Q: The target is a DUF1311 domain-containing protein from Rhodobacterales, or possibly one domain of it: MKGLWAVLLLIVPMPAVAQEWDCTDFAALPQQGINACLAEEYARVDAELNAVYQSVLADAQGAMPDLIRTAQRAWIPFRDAACEAEAEFMRGAPAEAALRLSCLIRLTETRTDELGYLDHGE

The starting binder is a nanobody, numbered sequentially along its chain: EVQLVESGGGLVQAGGSLRLSCVASGISLAFFPMAWYRQPPGNERDWVATILGQSPKYADSVKGRFTVSRDNAKNTLYLQMNSLEPEDTATYYCWDGLFGIWGQGTLVTVSS

Backbone model:
Amino acid sequence: MKGLWAVLLLIVPMPAVAQEWDCTDFAALPQQGINACLAEEYARVDAELNAVYQSVLADAQGAMPDLIRTAQRAWIPFRDAACEAEAEFMRGAPAEAALRLSCLIRLTETRTDELGYLDHGE
Amino acid sequence: EVQLVESGGGLVQAGGSLRLSCVASGISLAFFPMAWYRQPPGNERDWVATILGQSPKYADSVKGRFTVSRDNAKNTLYLQMNSLEPEDTATYYCWDGLFGIWGQGTLVTVSS
């Protein structure tokens, strides 16, 4: 009869569903809310990058699709390493994630613009 | 020490325009969430606009009239305010999403 009840409490973690944050008034948010709102924005700009990337690949001809794929494969580990370096400023603090996510948002927006230069029409 | 200094407030007639600036010093804030707030006389501080990366969000009362932007080279956040109304009269504050720091504010008065 012992310990069966403790297992049931571990089955229902609800971090994202239990807390819907208002991502407008950031000053009213605890750090957890700021981090969640930044994670949501990163997901949005990452989806936009992927859409632009696929569009640029679809229009590319000759050697360009392979060159674009090669560049993107190199960019991903660069992005992650660069943002880990920026996050080190706040290592161990609750704001570490906010700094990393802000870097990810910035680099992803920049990369989307750069890929857009390759879509100069046919 | 990180400081935020707002400027550009003043007296303007209804229908006029102002551009507010928030200059950060002590650290680069160009890459963090930044926001504008305002406190009308005798009222609580209200959210005006937030910028995440390059993506702005606005309070409904200012949409289409106000534009938030940033200049990374100058470490400066801007609020362009157009078609000003007497209800826009307030002290305007910038806010930094990394450290939660407020500026001292700049007063905007819109006369009828």
């Amino acid at each position: 009869m012992k310990g069966l009840w403790a297992v049931l409490l571990l089955i229902v973690p609800m971090p994202a569903v239990a807390q819907e944050w208002d991502c407008t008034d950031f000053a009213a948010l605890p750090q957890q809310g700021i981090n969640a709102c930044l994670a949501e924005e990163y997901a949005r700009v990452d989806a936009e990058l992927n859409a632009v990337y696929q569009s640029v690949l679809a229009d590319a001809q000759g050697a360009m699709p392979d060159l674009i794929r090669t560049a993107q494969r190199a960019w991903i580990p660069f992005r992650d390493a660069a943002c880990e370096a920026e996050a080190e400023f706040m290592r161990g603090a609750p704001a570490e994630a906010a700094l990393r996510l802000s870097c990810l948002i910035r680099l992803t927006e920049t990369r989307t613009d750069e890929l857009g230069y390759l879509d100069h029409g046919e | 020490e990180v400081q935020l200094v707002e400027s550009g407030g003043g007296l303007v007639q209804a229908g006029g325009s102002l551009r507010l600036s928030c200059v950060a010093s002590g650290i680069s804030l160009a890459f963090f969430p930044m926001a504008w707030y305002r406190q009308p006389p005798g009222n609580e501080r209200d959210w005006v606009a937030t910028i995440l990366g390059q993506s702005p969000k606005y309070a409904d009362s200012v949409k289409g009239r106000f534009t938030v932007s940033r200049d990374n080279a100058k470490n400066t956040l801007y609020l362009q305010m157009n078609s000003l109304e007497p209800e826009d009269t307030a002290t305007y504050y910038c806010w930094d999403g990394l450290f939660g720091i407020w500026g001292q504010g700049t007063l905007v008065t819109v006369s009828s």

How does it sit?

A: All structures and effects here are computational predictions for the interface, not measurements. The binder's framework residues Tyr37 and Trp47 hydrogen-bond to the target's Thr24–Ala27 stretch, while its Pro33, Thr50, Leu52 and Trp95 surround target Phe26. CDR2 meets the target's charged Glu41, Arg44 and Glu109, and CDR3 its hydrophobic Met90 and Leu99.

Q: With that as the template, what does the mutation Leu98Ile in CDR3 do?

A: Predicted binding is essentially unchanged. The side chain trades target Leu99 for Ala98, one nonpolar contact for another, and the template stays.

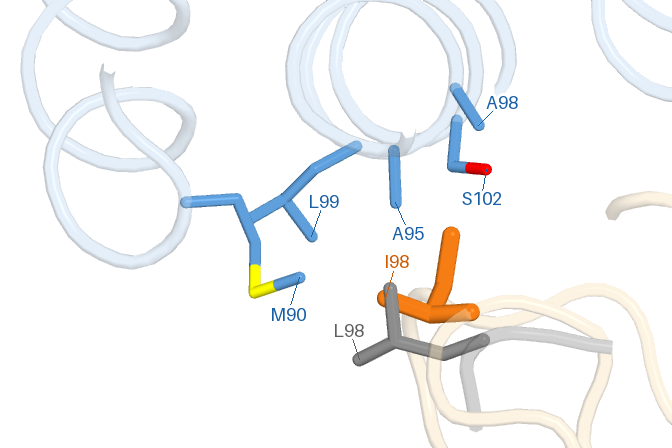
Leu98Ile near target Met90, Ala98 and Leu99, with the old side chain gray, the new one orange and target residues blue. Dashes in these pictures mark polar contacts in a single prediction; a bond that most other predictions lack is treated as absent in the text.

Q: And Phe31Tyr/Trp95Tyr, in CDR1 and CDR3?

A: Modelled binding holds level, so neither is kept. Position 31 still lies against target Arg106, and position 95 against Phe26 and Ala27. One aromatic ring seems to stand in for another.

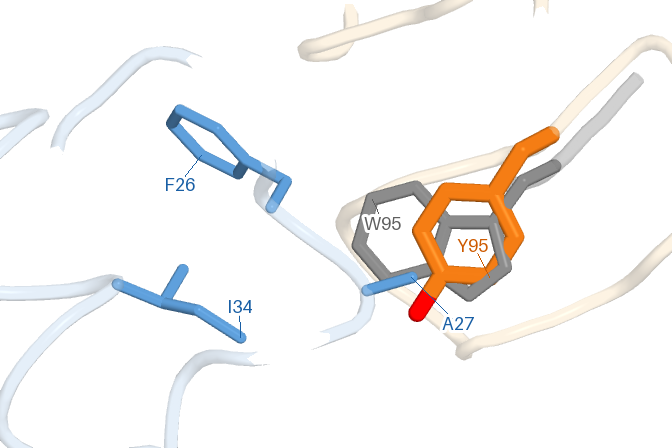
Trp95Tyr beside target Phe26, Ala27 and Ile34.

Q: What about Leu52Tyr/Ser55Gln in CDR2?

A: The pair is predicted to impair binding and is dropped. Tyr52 adds contact with target Leu38, but Gln55 keeps serine's hydrogen bond to Arg44 while losing the one to Glu41. The binder's Thr50 also leaves target Phe26. Either larger side chain could be responsible.

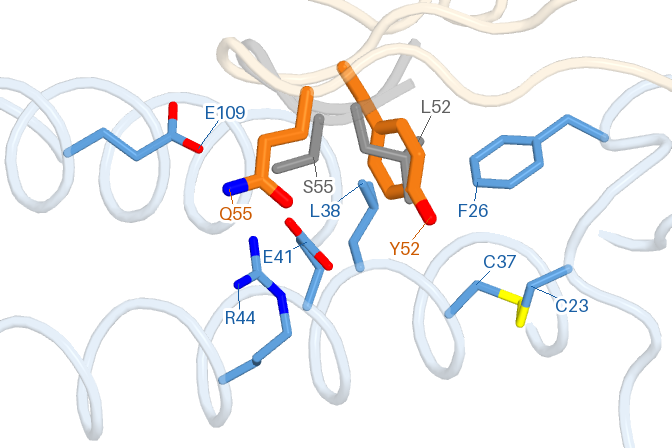
Leu52Tyr/Ser55Gln among target Phe26, Leu38, Glu41 and Arg44.

Q: How does Phe31Leu fare?

A: It is predicted to improve binding, and becomes the template. Position 31 moves from the target's charged Arg106 to Phe89, a natural partner for leucine. Elsewhere, binder Lys57 forms a salt bridge with target Glu41 and binder Leu98 reaches Met90, though binder Thr50 loses its hold on Thr24 and Phe26. The benefit may come from this wider resettling.

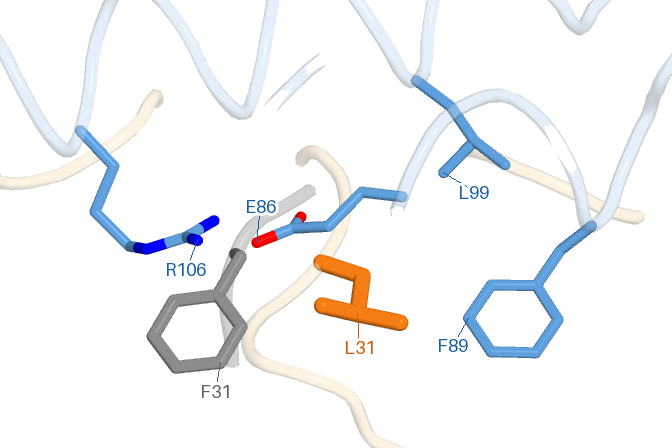
Phe31Leu with target Glu86, Phe89, Leu99 and Arg106.

Q: What comes of Pro33Leu/Ser55Gly?

A: Little changes in predicted binding, and the template stands. Leu33 retains target Phe26 but loses Leu38, and glycine gives up serine's hydrogen bonds, in this template to Arg44 and Glu109. New contacts from binder Leu31, Phe32 and Leu52 may compensate.

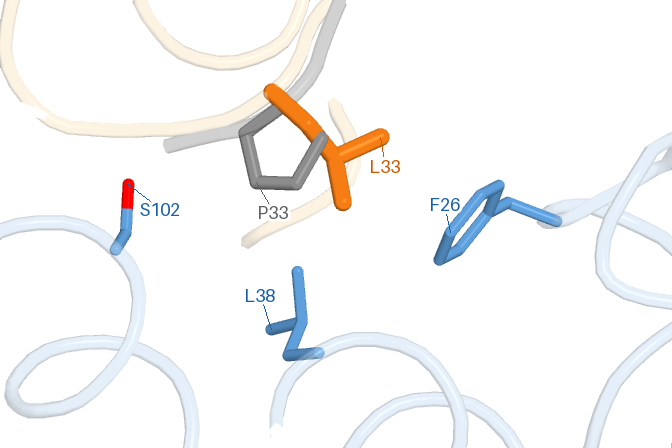
Pro33Leu near target Phe26, Leu38 and Ser102.

Q: And Leu31Ile?

A: This step is predicted to impair binding, so leucine stays. Isoleucine meets target Leu99 instead of Phe89, and binder Lys57 loses its salt bridge. Branching closer to the backbone may seat the loop differently.

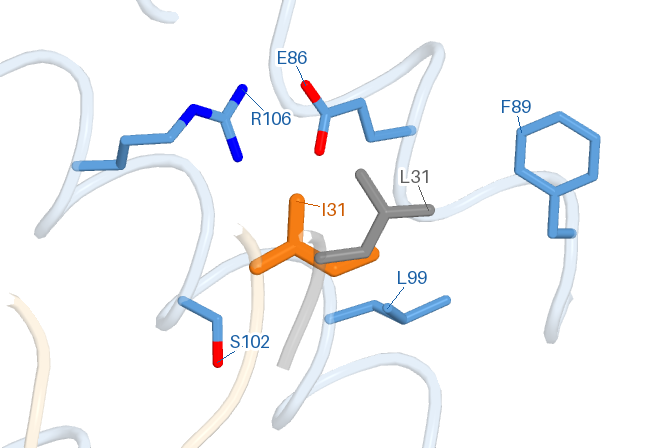
Leu31Ile amid target Phe89, Leu99 and Arg106.

Q: What does Leu52Ile/Gly97Leu do?

A: Binding is predicted to improve, and both mutations enter the template. Ile52 keeps target Phe26 and exchanges charged Glu41 for hydrophobic Leu38 and Ile105. In CDR3, where glycine had no lasting contact, Leu97 covers target Phe26 and Ile34. Both plausibly bury more nonpolar surface, but their shares cannot be separated.

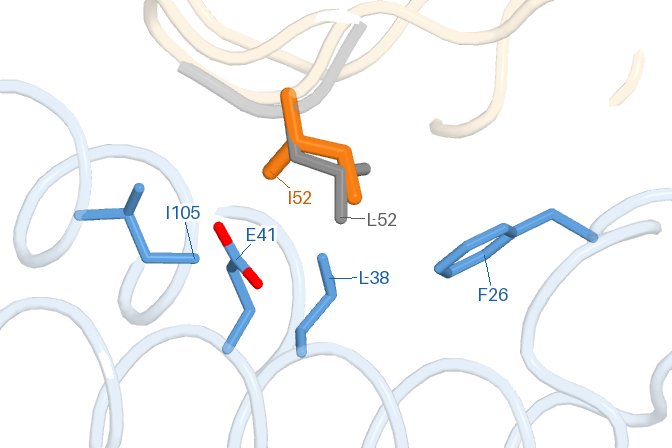
Leu52Ile with target Phe26, Leu38, Glu41 and Ile105.

Q: How about Ala30Thr/Pro33Trp in CDR1?

A: They are predicted to impair binding severely and are discarded. Thr30 loses alanine's faint contact with target Arg106. Trp33 presses against Leu38, Ser102 and Ile105, where proline sat lightly at most. Meanwhile the binder's Ile52 loses Ile105, its Ser55 a hydrogen bond to Glu109, and its Lys57 the salt bridge. The big ring may be displacing CDR2.

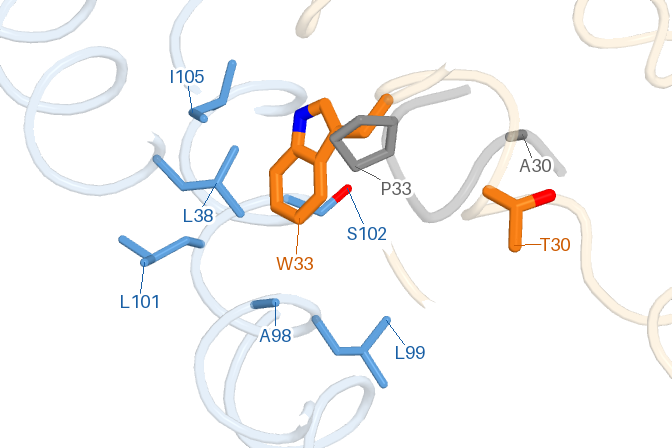
Ala30Thr/Pro33Trp near target Leu38, Ser102 and Ile105.

Q: And Ser55His?

A: The mutation is predicted to impair binding, so serine remains. Histidine preserves the hydrogen bond to target Glu109 and also rests against that residue, so the contacts do not explain the loss.

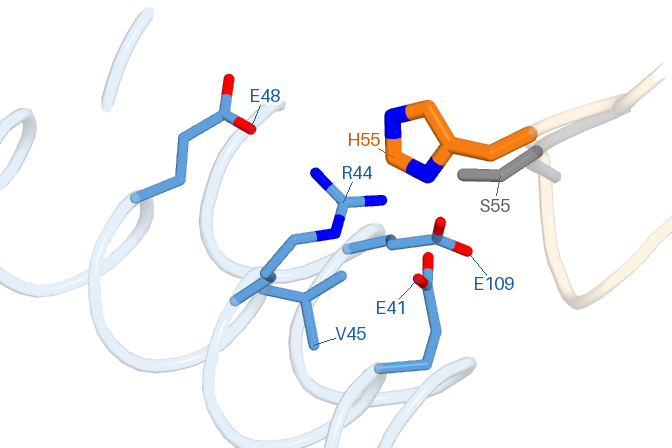
Ser55His beside target Glu41, Arg44 and Glu109.

Q: What happens with Gln54Tyr/Leu97Tyr?

A: Together they are predicted to impair binding, and the template is retained. Tyr54 keeps the backbone hydrogen bond to target Glu109 but leans on Arg106 instead. Tyr97 holds Ile34, reaches Ala98 and hydrogen-bonds to Gln31, yet leaves Phe26. Binder Phe99 also loses target Met90. The new contacts may not repay the lost hydrophobic ones.

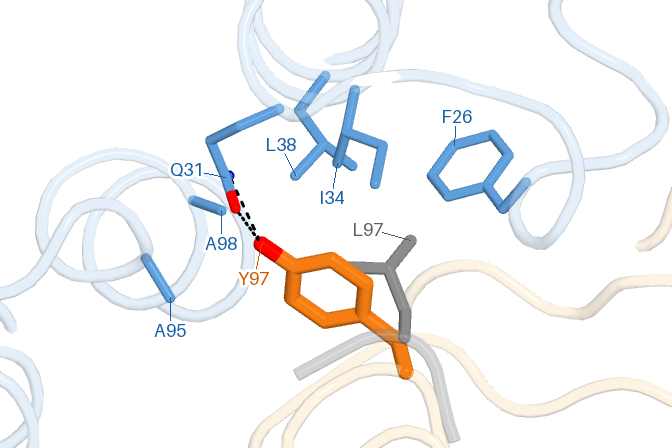
Leu97Tyr among target Phe26, Gln31, Ile34 and Ala98.

Q: And Phe99Tyr in CDR3?

A: It makes no appreciable difference to computed binding and is not adopted. Either ring lies against target Met90, and the hydroxyl finds no new partner.

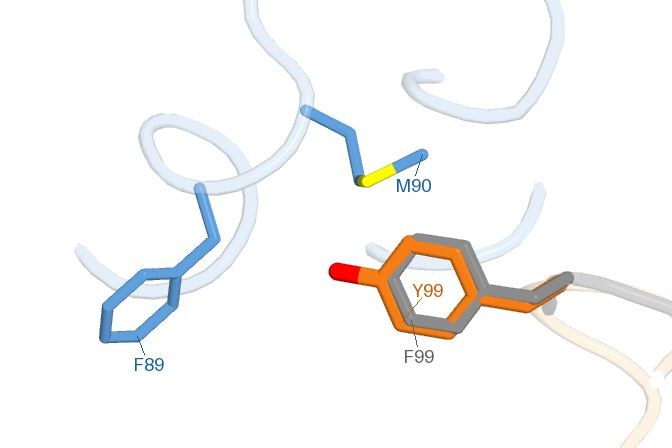
Phe99Tyr next to target Phe89 and Met90.

Q: What is the effect of Ile27Val/Gly53Pro?

A: This pair is predicted to impair binding and is set aside. Neither residue at position 27, in CDR1, engages the target consistently. Pro53 meets target Ile105 and Arg106, whereas glycine only skimmed Ile105 and Glu109. However, binder Ile52 loses Leu38 and Ile105, and binder Gln54 no longer lies against Glu109. Proline may be bending CDR2 out of position.

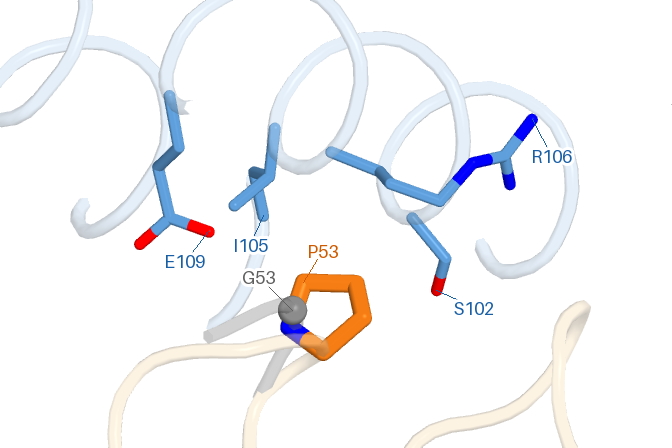
Gly53Pro near target Ile105, Arg106 and Glu109.

Q: And Gly53Ser/Leu98Asp?

A: The step is predicted to impair binding sharply, leaving the template in place. Ser53 gains contact with target Arg106 and a hydrogen bond to Glu109, but Asp98 hardly reaches Met90 and Leu99, which leucine covered. A charge on that hydrophobic patch is the likelier cause, though neither mutation appears alone.

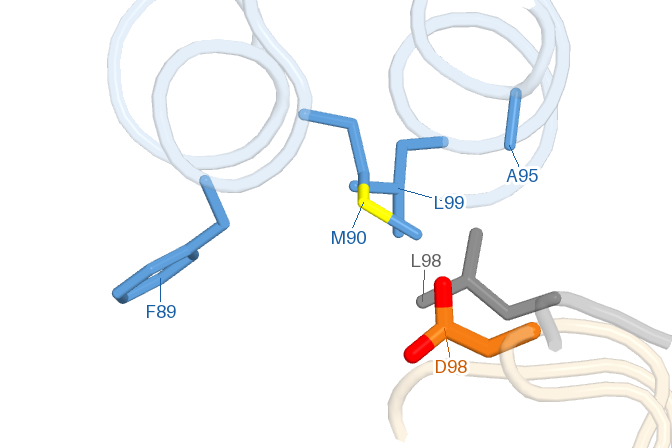
Leu98Asp facing target Met90, Ala95 and Leu99.

Q: What about Leu31Phe/Phe99Leu?

A: Expected binding stays about the same, so neither carries forward. Leu31 only grazes the target in this template, whereas Phe31 contacts Glu86 and makes a backbone hydrogen bond to Ser102. The binder's new Leu99 largely releases target Met90. Gains and losses may cancel.

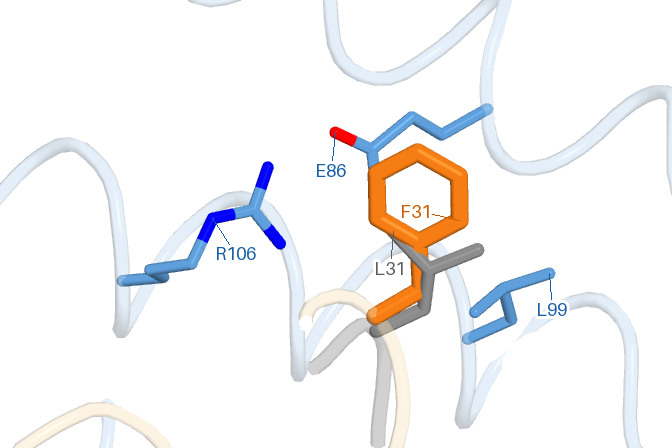
Leu31Phe with target Glu86, Leu99 and Arg106.

Q: How does Phe32His/Leu98Ile turn out?

A: The combination is predicted to improve binding and becomes the template. Ile98 keeps target Met90 and Leu99 while adding Ala98, and binder Pro33 settles against Ser102. Position 32, in CDR1, only shifts a glancing contact from target Ser102 to Leu99. Leu98Ile alone was neutral in the starting design, so the gain may depend on His32 or on the mutations adopted since.

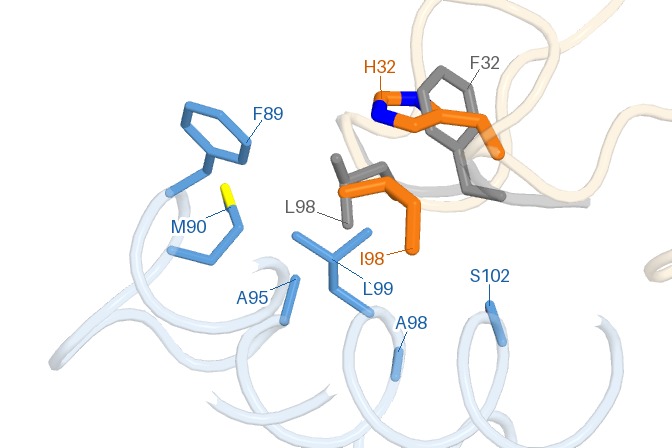
Phe32His/Leu98Ile near target Met90, Ala98, Leu99 and Ser102.

Q: And Ser55Pro/Ile98Asn?

A: These are predicted to impair binding greatly and are not kept. Pro55 loses the hydrogen bond to target Glu109, and neighboring binder Gln54 loses its bond to Thr110. Asn98 retains target Leu99 and hydrogen-bonds to Ser102, but abandons Met90 and Ala98. A stiffened CDR2 and an uncovered hydrophobic patch could both contribute.

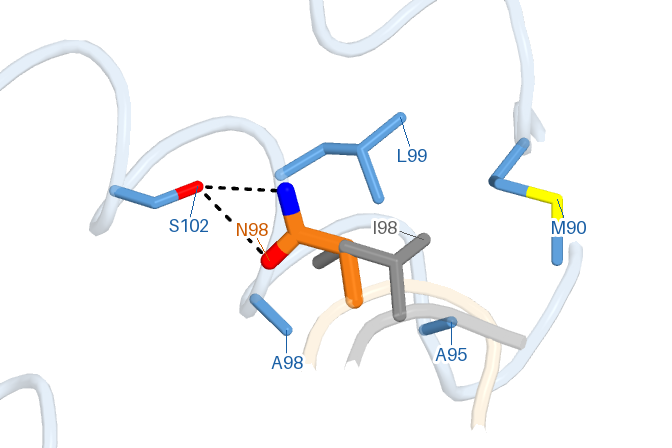
Ile98Asn among target Met90, Ala98, Leu99 and Ser102.

Q: What does Trp95Leu do?

A: It is predicted to impair binding, so tryptophan stays. Leucine keeps target Ala27 but loses Phe26, while binder Pro33 and Leu97 lose Ser102 and Ile34, respectively. Since tyrosine was tolerated here alongside Phe31Tyr, an aromatic ring seems to matter.

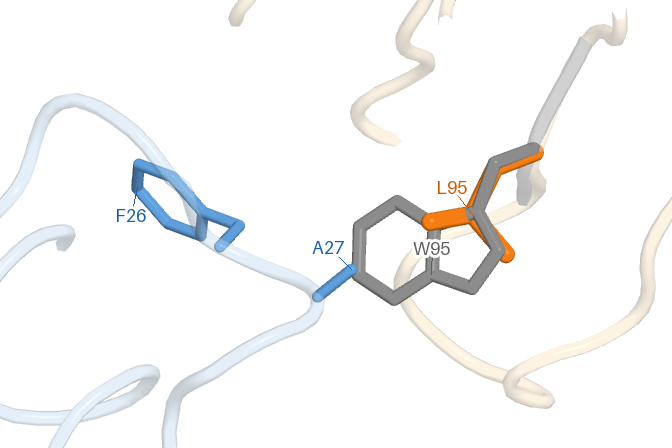
Trp95Leu beside target Phe26 and Ala27.

Q: Which design is best overall?

A: The template carrying Phe31Leu/Phe32His/Leu52Ile/Gly97Leu/Leu98Ile. It is predicted to improve binding greatly over the start, and its interface is modelled with confidence: EVQLVESGGGLVQAGGSLRLSCVASGISLALHPMAWYRQPPGNERDWVATIIGQSPKYADSVKGRFTVSRDNAKNTLYLQMNSLEPEDTATYYCWDLIFGIWGQGTLVTVSS

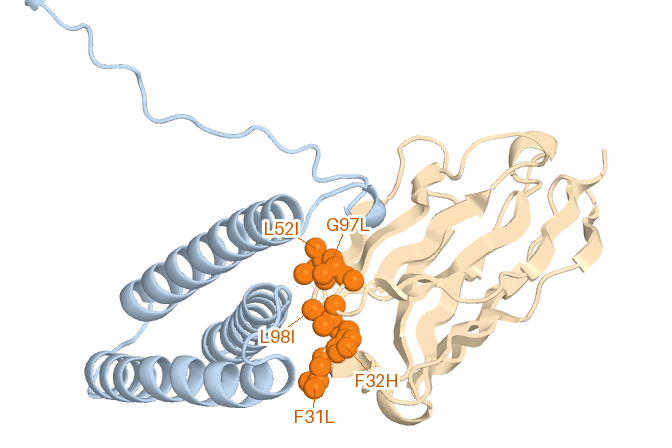
The whole final complex, with the target pale blue, the binder pale orange and side chains that differ from the start as orange spheres.

Q: What does this target want from a binder?

A: The predictions favor hydrophobic cover around target Phe26, Ile34, Leu38 and Ile105, with an aromatic at binder position 95 and aliphatic side chains at 52 and 97. For the target's Met90, Ala98 and Leu99, they favor isoleucine or leucine at binder 98, with phenylalanine or tyrosine at 99. Leucine beats isoleucine at binder 31, though its edge over phenylalanine may depend on context.

The binder's polar anchors are Tyr37 and Trp47 on the target's Thr24–Ala27 stretch, Gln54 and Ser55 on Glu109, and Lys57 on Glu41. Of these, Tyr37, Trp47 and Lys57 are never varied, so their importance is inferred from contacts alone.

The predictions disfavor histidine at binder 55 and leucine at 95. With less certainty, because the mutations come in pairs, they also argue against polar or charged residues at 98, tryptophan at 33, large rings at 52, 54 or 97, and replacing Gly53 or putting proline at 55.